# Side-chain swaps in a minibinder against a DinB family protein

The target is a DinB family protein from Scopulibacillus.

Target sequence: MNEALLFKQLNFWRNRTLAILDETTEEEADKMREGFSNNIRWNLGHILVIHDRLLLSLAGEPSSVPDSYVAYFNKGTSPADWEDAPPTLTELRGKLEAQPMKLEEVLTGRLEEKLVTPLKGMETVKEMIAFAPTHEAMHVGTILGLKKSL

Starting binder sequence: SAFIAFAKKKAKKAAASDEVDDEYDLDIDFETMVKVYIVHGKKDLAKNKGDKALRKKIKKDIKELKKLLKIYKRINAYKEKIRKKRKKARGQ

The two are predicted to dock like this:
Amino acid sequence: MNEALLFKQLNFWRNRTLAILDETTEEEADKMREGFSNNIRWNLGHILVIHDRLLLSLAGEPSSVPDSYVAYFNKGTSPADWEDAPPTLTELRGKLEAQPMKLEEVLTGRLEEKLVTPLKGMETVKEMIAFAPTHEAMHVGTILGLKKSL
Amino acid sequence: SAFIAFAKKKAKKAAASDEVDDEYDLDIDFETMVKVYIVHGKKDLAKNKGDKALRKKIKKDIKELKKLLKIYKRINAYKEKIRKKRKKARGQ
């Protein structure tokens, strides 16, 4: 799979995420549904934080998301435990829209580099770029499920 | 950092529980993130040789991250034993 195709895949799924975000109100984003431990806002922030970790942090690069986002969107967080006001959809949209361009800028020409440490059997930047859209796609599916139950 | 505080809190909860992650979990685990933060801390030290206060903070964070790494390695080893026992009990 060539470099241009890998970045095309990242952009494809991000565009679907942004489209769903644009159809979501702040109230809808905060709605908790029985049987879910998270909400739409959490899933949007989680996509952002995990892409940053998989494709910047594991590539040896500084994070491009606020350090405070750990308390909101990291693995093991829940909207039920949020103590302060979380990021707005406007804030999340700006970061989600900018992230694919940042990732392409940083990672172009570096696909054969090794990750800082292997993850789930993946050892190279190329493998991680191929993987990251699958994580986003899973969370897009969760968001769609949450929206249809509203 | 916010990650160190969060990871400490989660380590206490994980050590008190027999819950294990699903096989379908696609997220980066805490042990891996602790390893990554140690590497980044070492890079930050190399970049900031003249800033005494910043270097002291980075060294303190690396020390805390190394302690966390040991804790998460022990937790994950225990969780793996539980996972294998439960899989074996279901698969016979």
């Amino acid at each position: 799979m060539n470099e241009a195709l890998l970045f095309k895949q990242l952009n494809f799924w991000r565009n679907r995420t942004l489209a769903i975000l644009d159809e979501t109100t702040e109230e809808e984003a905060d709605k908790m549904r029985e049987g879910f431990s998270n909400n739409i806002r959490w899933n949007l922030g989680h996509i952002l934080v995990i892409h940053d970790r998989l494709l910047l942090s594991l590539a040896g690069e500084p994070s491009s998301v606020p350090d405070s986002y750990v308390a909101y969107f990291n693995k093991g967080t829940s909207p039920a435990d949020w103590e302060d006001a979380p990021p707005t959809l406007t804030e999340l949209r700006g970061k989600l829209e900018a992230q694919p361009m940042k990732l392409e800028e940083v990672l172009t020409g570096r696909l054969e580099e090794k990750l800082v440490t292997p993850l789930k059997g993946m050892e190279t930047v190329k493998e991680m770029i191929a993987f990251a859209p699958t994580h986003e796609a899973m969370h897009v599916g969760t968001i769609l499920g949450l929206k249809k139950s509203l | 950092s916010a990650f160190i505080a969060f990871a400490k809190k989660k380590a206490k909860k994980a050590a008190a529980s027999d819950e294990v992650d699903d096989e379908y979990d696609l997220d980066i685990d805490f042990e891996t993130m602790v390893k990554v933060y140690i590497v980044h801390g070492k890079k930050d030290l190399a970049k900031n040789k003249g800033d005494k206060a910043l270097r002291k903070k980075i060294k303190k964070d690396i020390k805390e991250l190394k302690k966390l790494l040991k804790i998460y390695k022990r937790i994950n080893a225990y969780k793996e034993k539980i996972r294998k026992k439960r899989k074996k009990a279901r698969g016979q």

All structures and binding outcomes here are computed predictions, not laboratory measurements.

## Round 1: A2S+D27H

Problem: Binder A2, in helix 1, touches target D67 and hydrogen-bonds to it through its own backbone. Binder loop residue D27 hydrogen-bonds to target H46 and H135 and rests against K75. What happens with serine at 2 and histidine at 27?

Solution: The variant ranks far lower, so the starting sequence remains the working design. No reliable binding arrangement emerges. A bulkier, usually neutral ring probably suits the target histidines less than a carboxylate does, though neither swap is tested alone.

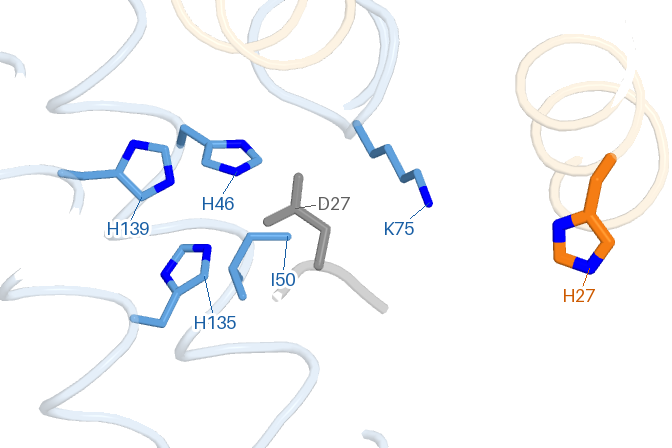
D27H near target H46, K75 and H135, with the old side chain gray, the new one orange and target residues blue. These views use one predicted model apiece and draw its polar contacts as dashes; the text goes by what most predictions agree on, which may be fewer bonds.

## Round 2: F6L

Problem: In binder helix 1, F6 lies against target V70, N74 and T77. How does the smaller leucine compare?

Solution: The modelled interface improves, and F6L enters the working design. L6 keeps target N74 and T77 but loses V70, while binder F30 now meets target K75. Removing the rigid ring may let neighbouring side chains settle against this partly polar patch.

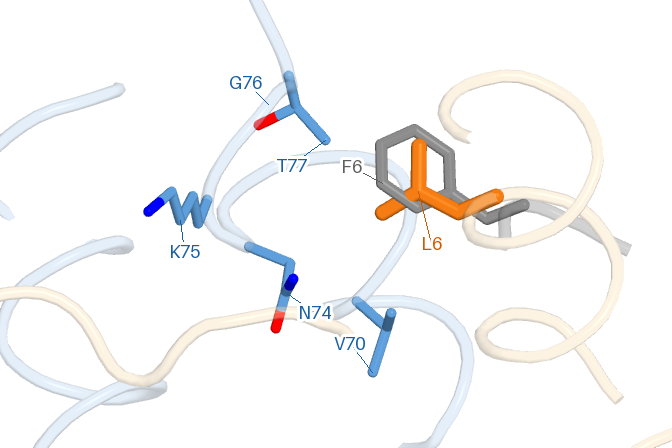
F6L beside target V70, N74 and T77.

## Round 3: K35D+K43I

Problem: In binder helix 2, K35 touches target T117, and K43 hydrogen-bonds to the backbone of target G60. What follows from making them aspartate and isoleucine?

Solution: This pair ranks far lower and is dropped. The binder cannot be placed with confidence. Isoleucine's side chain cannot donate a hydrogen bond, and aspartate reverses a charge, so either could be responsible.

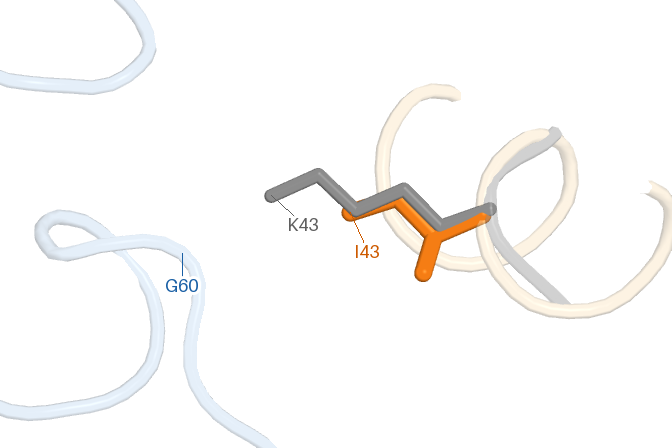
K43I next to target G60.

## Round 4: A2I+M33E+K43R

Problem: Binder A2 now touches target V70 as well as D67. In binder helix 2, M33 leans on target R53, and K43 bonds to the target's G60 backbone. How do isoleucine, glutamate and arginine fare in their places?

Solution: The variant ranks higher, and all three swaps are carried forward. I2 touches target D67, V70 and A71, without the backbone bond. E33 stays against target R53, adding a salt bridge to it and a hydrogen bond to N74, while R43 preserves the bond to target G60. The new charge pair is a plausible cause, but this round cannot apportion credit.

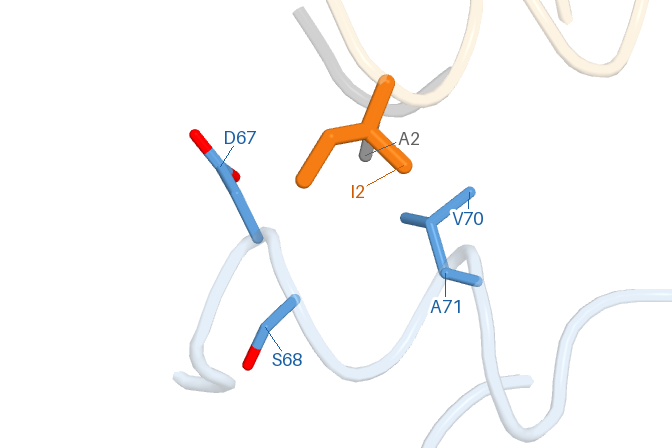
A2I among target D67, S68, V70 and A71.

## Round 5: I28L+R43E

Problem: Binder loop residue I28 nestles against target R53, L58 and L119, and binder R43 bonds to the target's G60 backbone. What do leucine at 28 and glutamate at 43 do?

Solution: The modelled interface deteriorates sharply, leaving no dependable placement, and the working design stands. Glutamate cannot donate a hydrogen bond to a backbone carbonyl, and leucine's different branching may fit the hydrophobic patch poorly. Their effects cannot be separated.

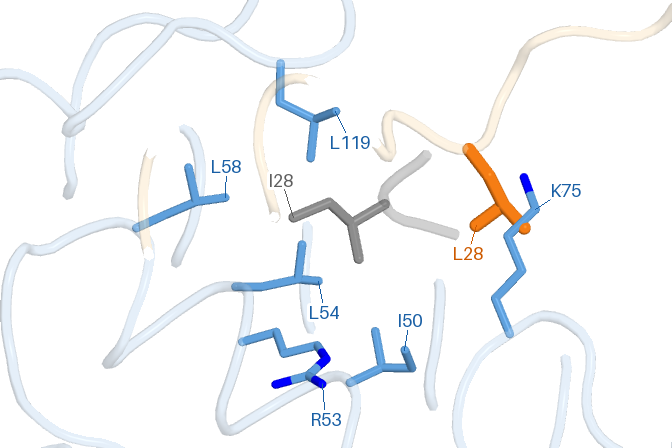
I28L with target R53, L58 and L119.

## Round 6: F30Y

Problem: F30, in binder helix 2, rests on target K75. Does adding a hydroxyl to its ring matter?

Solution: It does: the variant ranks far lower and is set aside. Its position on the target is uncertain, so no contacts explain why such a small addition costs so much.

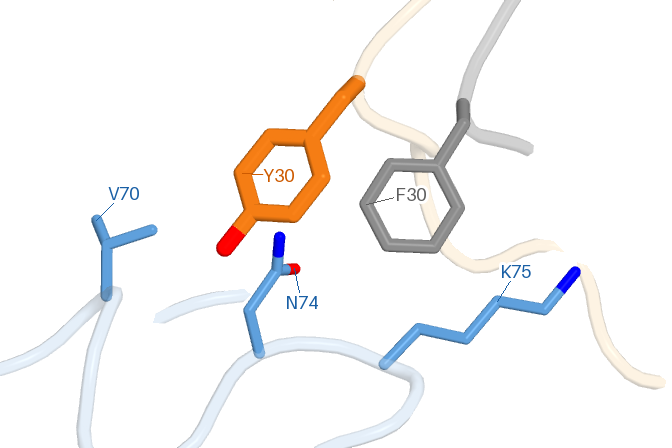
F30Y near target V70, N74 and K75.

## Round 7: F3D

Problem: F3, in binder helix 1, contacts target V70. What is the effect of aspartate here?

Solution: The design ranks far lower, so F3 stays. No trustworthy complex is predicted. A short, charged side chain is probably a poor neighbour for valine, and losing the ring might also disturb the binder's own packing.

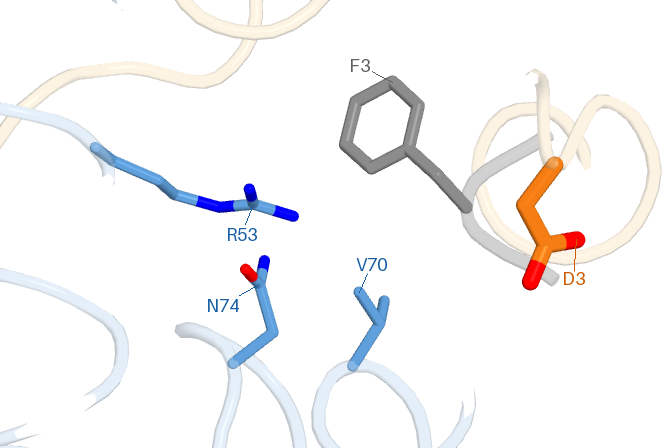
F3D with target R53, V70 and N74.

## Round 8: K10Q+F30Y

Problem: K10, in binder helix 1, touches target G76 and hydrogen-bonds to its backbone, while binder F30 rests on target K75. How does glutamine at 10 combine with tyrosine at 30?

Solution: The modelled interface improves, and both swaps join the working design. Q10 keeps the contacts with target G76. Y30 still lies on target K75 and adds hydrogen bonds to its backbone and to N74. Binder L6 regains target V70, which binder I2 and F3 lose, and I2 also leaves target A71.

Only K10Q separates this variant from that of round 6, so tyrosine's value depends on context. Removing a positive charge near target K75 may help the hydroxyl find its partners, but the contacts do not establish this, and K10Q is not tested alone.

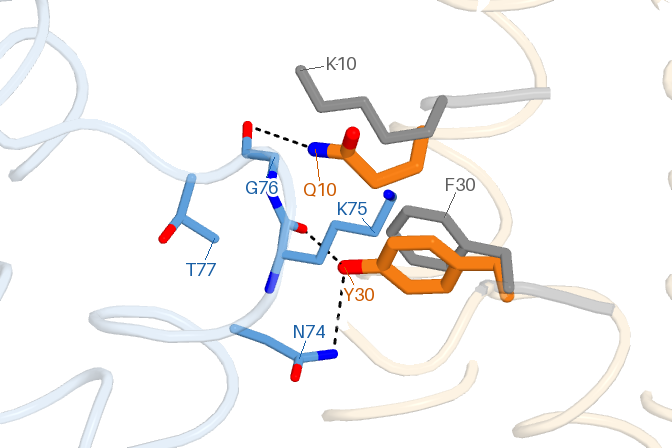
K10Q+F30Y along target N74, K75, G76 and T77.

## Round 9: D25E+E33K

Problem: Binder loop residue D25 forms a salt bridge with target K75 and bonds through its backbone to K120. Binder E33 pairs with target R53 and hydrogen-bonds to N74. What if the first acid is lengthened and the second becomes lysine?

Solution: The result ranks far lower and is discarded, with no convincing bound arrangement. Lysine probably repels target R53, although a longer acid at 25 could also upset the loop.

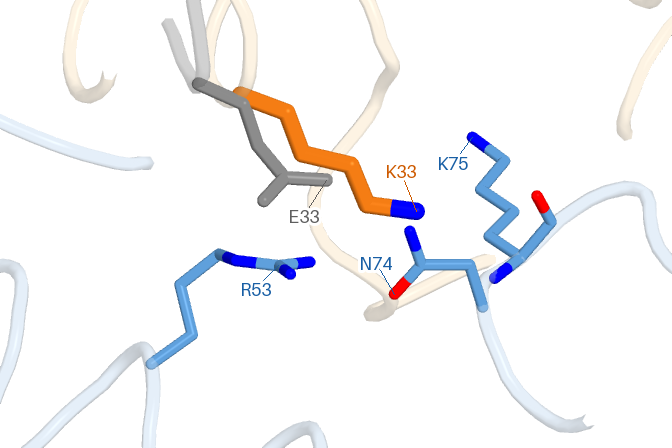
E33K near target R53, N74 and K75.

## Round 10: I2V

Problem: Binder I2, at the start of helix 1, now touches only target D67. What does trimming it to valine change?

Solution: The ranking is essentially unchanged, and the working design keeps I2. V2 also touches target D67, suggesting that the extra carbon contributes little.

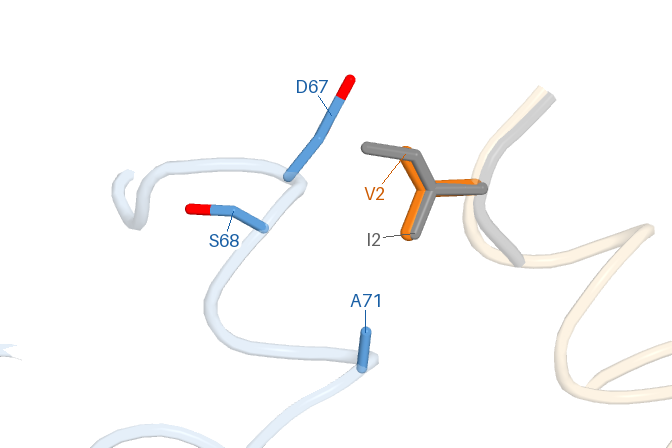
I2V beside target D67, S68 and A71.

## Round 11: Y30F+H40Y

Problem: Binder Y30 lies on target K75 and bonds to its backbone and to N74. Further along helix 2, binder H40 bonds to the target's S57 backbone and touches G60 and E61. How do phenylalanine at 30 and tyrosine at 40 compare?

Solution: The modelled interface deteriorates greatly, and neither swap is kept. F30 retains contact with target K75 but no hydrogen bonds. Y40 touches target S57 and bonds to the E61 backbone instead. Binder E33 and V36 lose their packing against target R53 and L58 respectively, and helix 1 contacts shift from L6 toward I2 and F3. The missing hydroxyl and the larger ring at 40 may both unsettle helix 2.

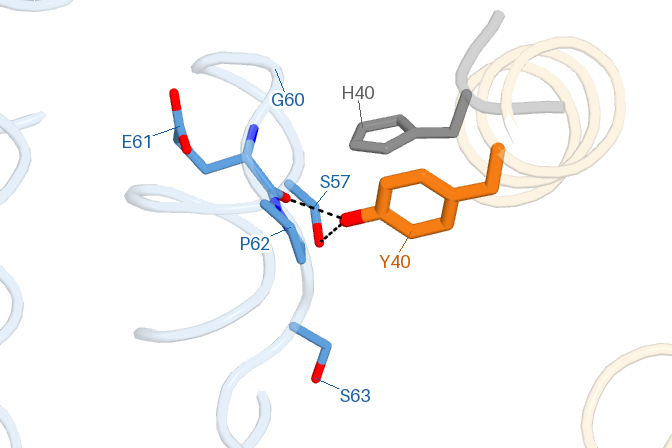
H40Y with target S57, G60, E61 and P62.

## Round 12: E33R

Problem: Binder E33 lies against target R53, forms a salt bridge with it and hydrogen-bonds to N74. How does arginine fare here?

Solution: It ranks far lower, so E33 remains. The prediction finds no secure placement. Repulsion from target R53 is the likely reason, consistent with the lysine variant in round 9 and with neutral methionine being tolerated earlier.

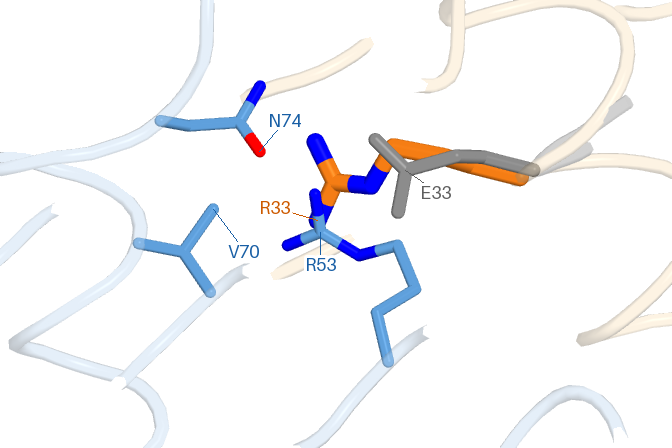
E33R near target R53, V70 and N74.

## Round 13: I2F+D27S+Y30E

Problem: Binder I2 touches target D67. Binder D27 bonds to target H46 and H135, binder Y30 bonds to target N74 and the K75 backbone, and both lean on K75. What comes of phenylalanine, serine and glutamate at these positions?

Solution: The combination ranks lower and is not adopted. F2 spreads over target D67, S68 and A71. S27 keeps target H46 and K75 and adds a backbone bond to K120, but loses H135. E30 trades tyrosine's hydrogen bonds for a salt bridge with target K75, and binder Q10 shifts its bond from the target's G76 backbone to that of K75. The gains apparently fail to offset the lost bonds, though no single swap can be blamed.

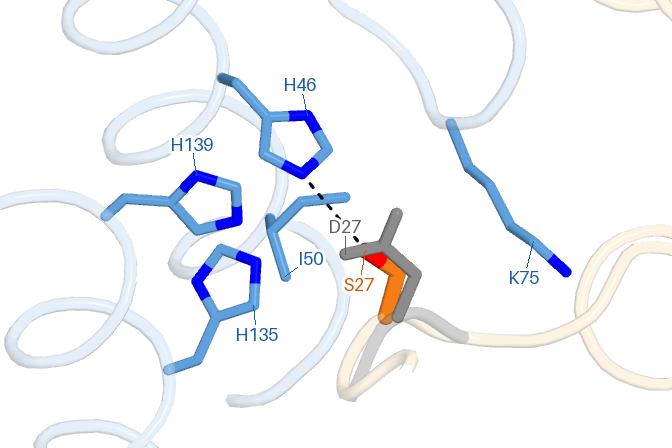
D27S among target H46, K75, H135 and H139.

## Round 14: Y30W

Problem: Binder Y30 combines packing against target K75 with hydrogen bonds to N74 and the K75 backbone. What does the larger tryptophan do?

Solution: The modelled interface deteriorates, and Y30 is retained. W30 still bonds to the target's K75 backbone but no longer packs against that residue, and it touches N74 without a hydrogen bond. Binder L6 loses target N74 and T77 while gaining A71, so the larger ring may be displacing helix 1.

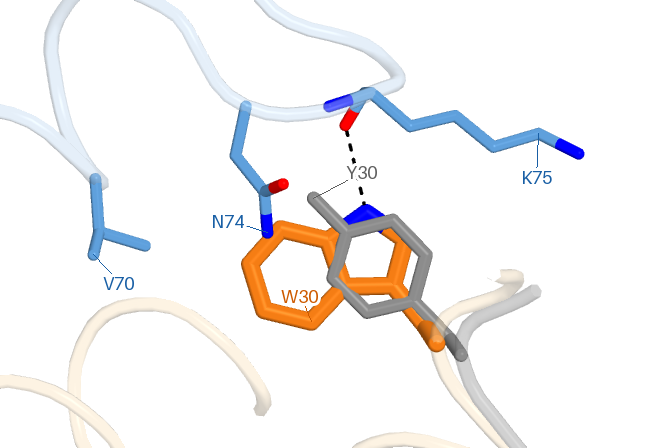
Y30W beside target V70, N74 and K75.

## Round 15: I2A

Problem: Binder I2 contacts target D67 from the tip of helix 1. What happens when it returns to alanine?

Solution: The variant ranks about level, leaving the working design as it is. A2 touches target D67 and recovers its backbone bond to it, and binder F3 again meets target V70. These contacts may compensate for the smaller side chain, or size here may simply matter little.

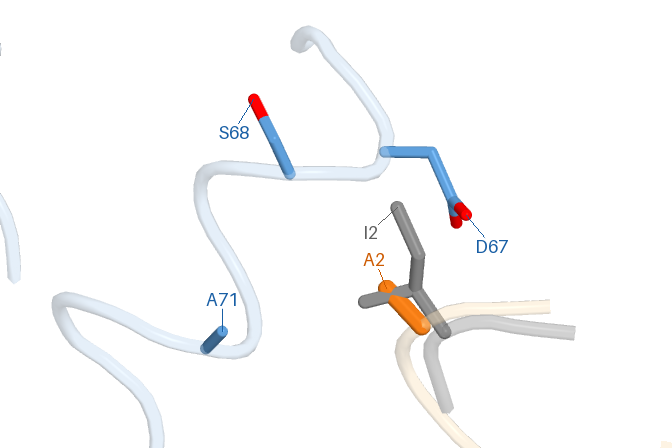
I2A near target D67, S68 and A71.

## What this target wants from a binder

The best design comes from round 8 and carries A2I+F6L+K10Q+F30Y+M33E+K43R. It ranks far higher than the start, and its interface is predicted with confidence.

Final binder sequence: SIFIALAKKQAKKAAASDEVDDEYDLDIDYETEVKVYIVHGKRDLAKNKGDKALRKKIKKDIKELKKLLKIYKRINAYKEKIRKKRKKARGQ

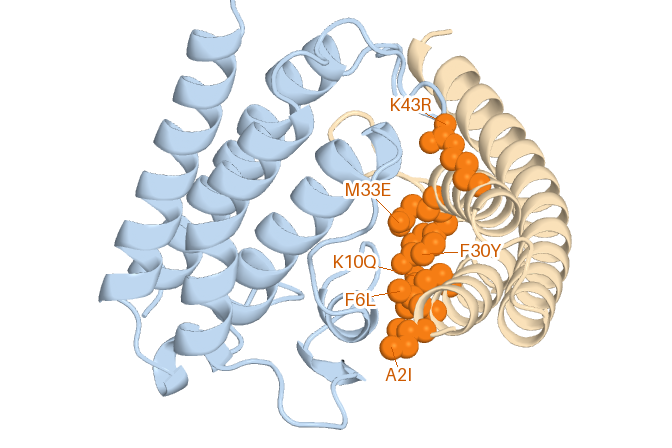
The final complex, with the target pale blue, the binder pale orange and side chains that differ from the start as orange spheres.

The predictions favor a binder loop that mixes acids with hydrophobic residues. Binder D21 and D25 pair with target K75, and D27 bonds to target H46 and H135. Binder L26 covers target F131, H135 and M138, while I28 meets target R53, L58 and L119. Every variant altering this loop ranks lower, though each also carries swaps elsewhere.

In helix 2, the predictions favor glutamate at 33, facing target R53, and tyrosine at 30, facing target N74 and K75, provided glutamine accompanies it at 10. Binder V36 and V39 supply nonpolar packing. Histidine at 40, lysine at 35 and a basic residue at 43 look worth keeping, on the evidence of combined swaps only. In helix 1, leucine is preferred to phenylalanine at 6, while position 2 accepts alanine, valine or isoleucine.

The models argue against a positive charge at 33, aspartate at 3 and tryptophan at 30. They also caution against judging a swap in one background alone, since F30Y ranks far lower by itself and higher alongside K10Q.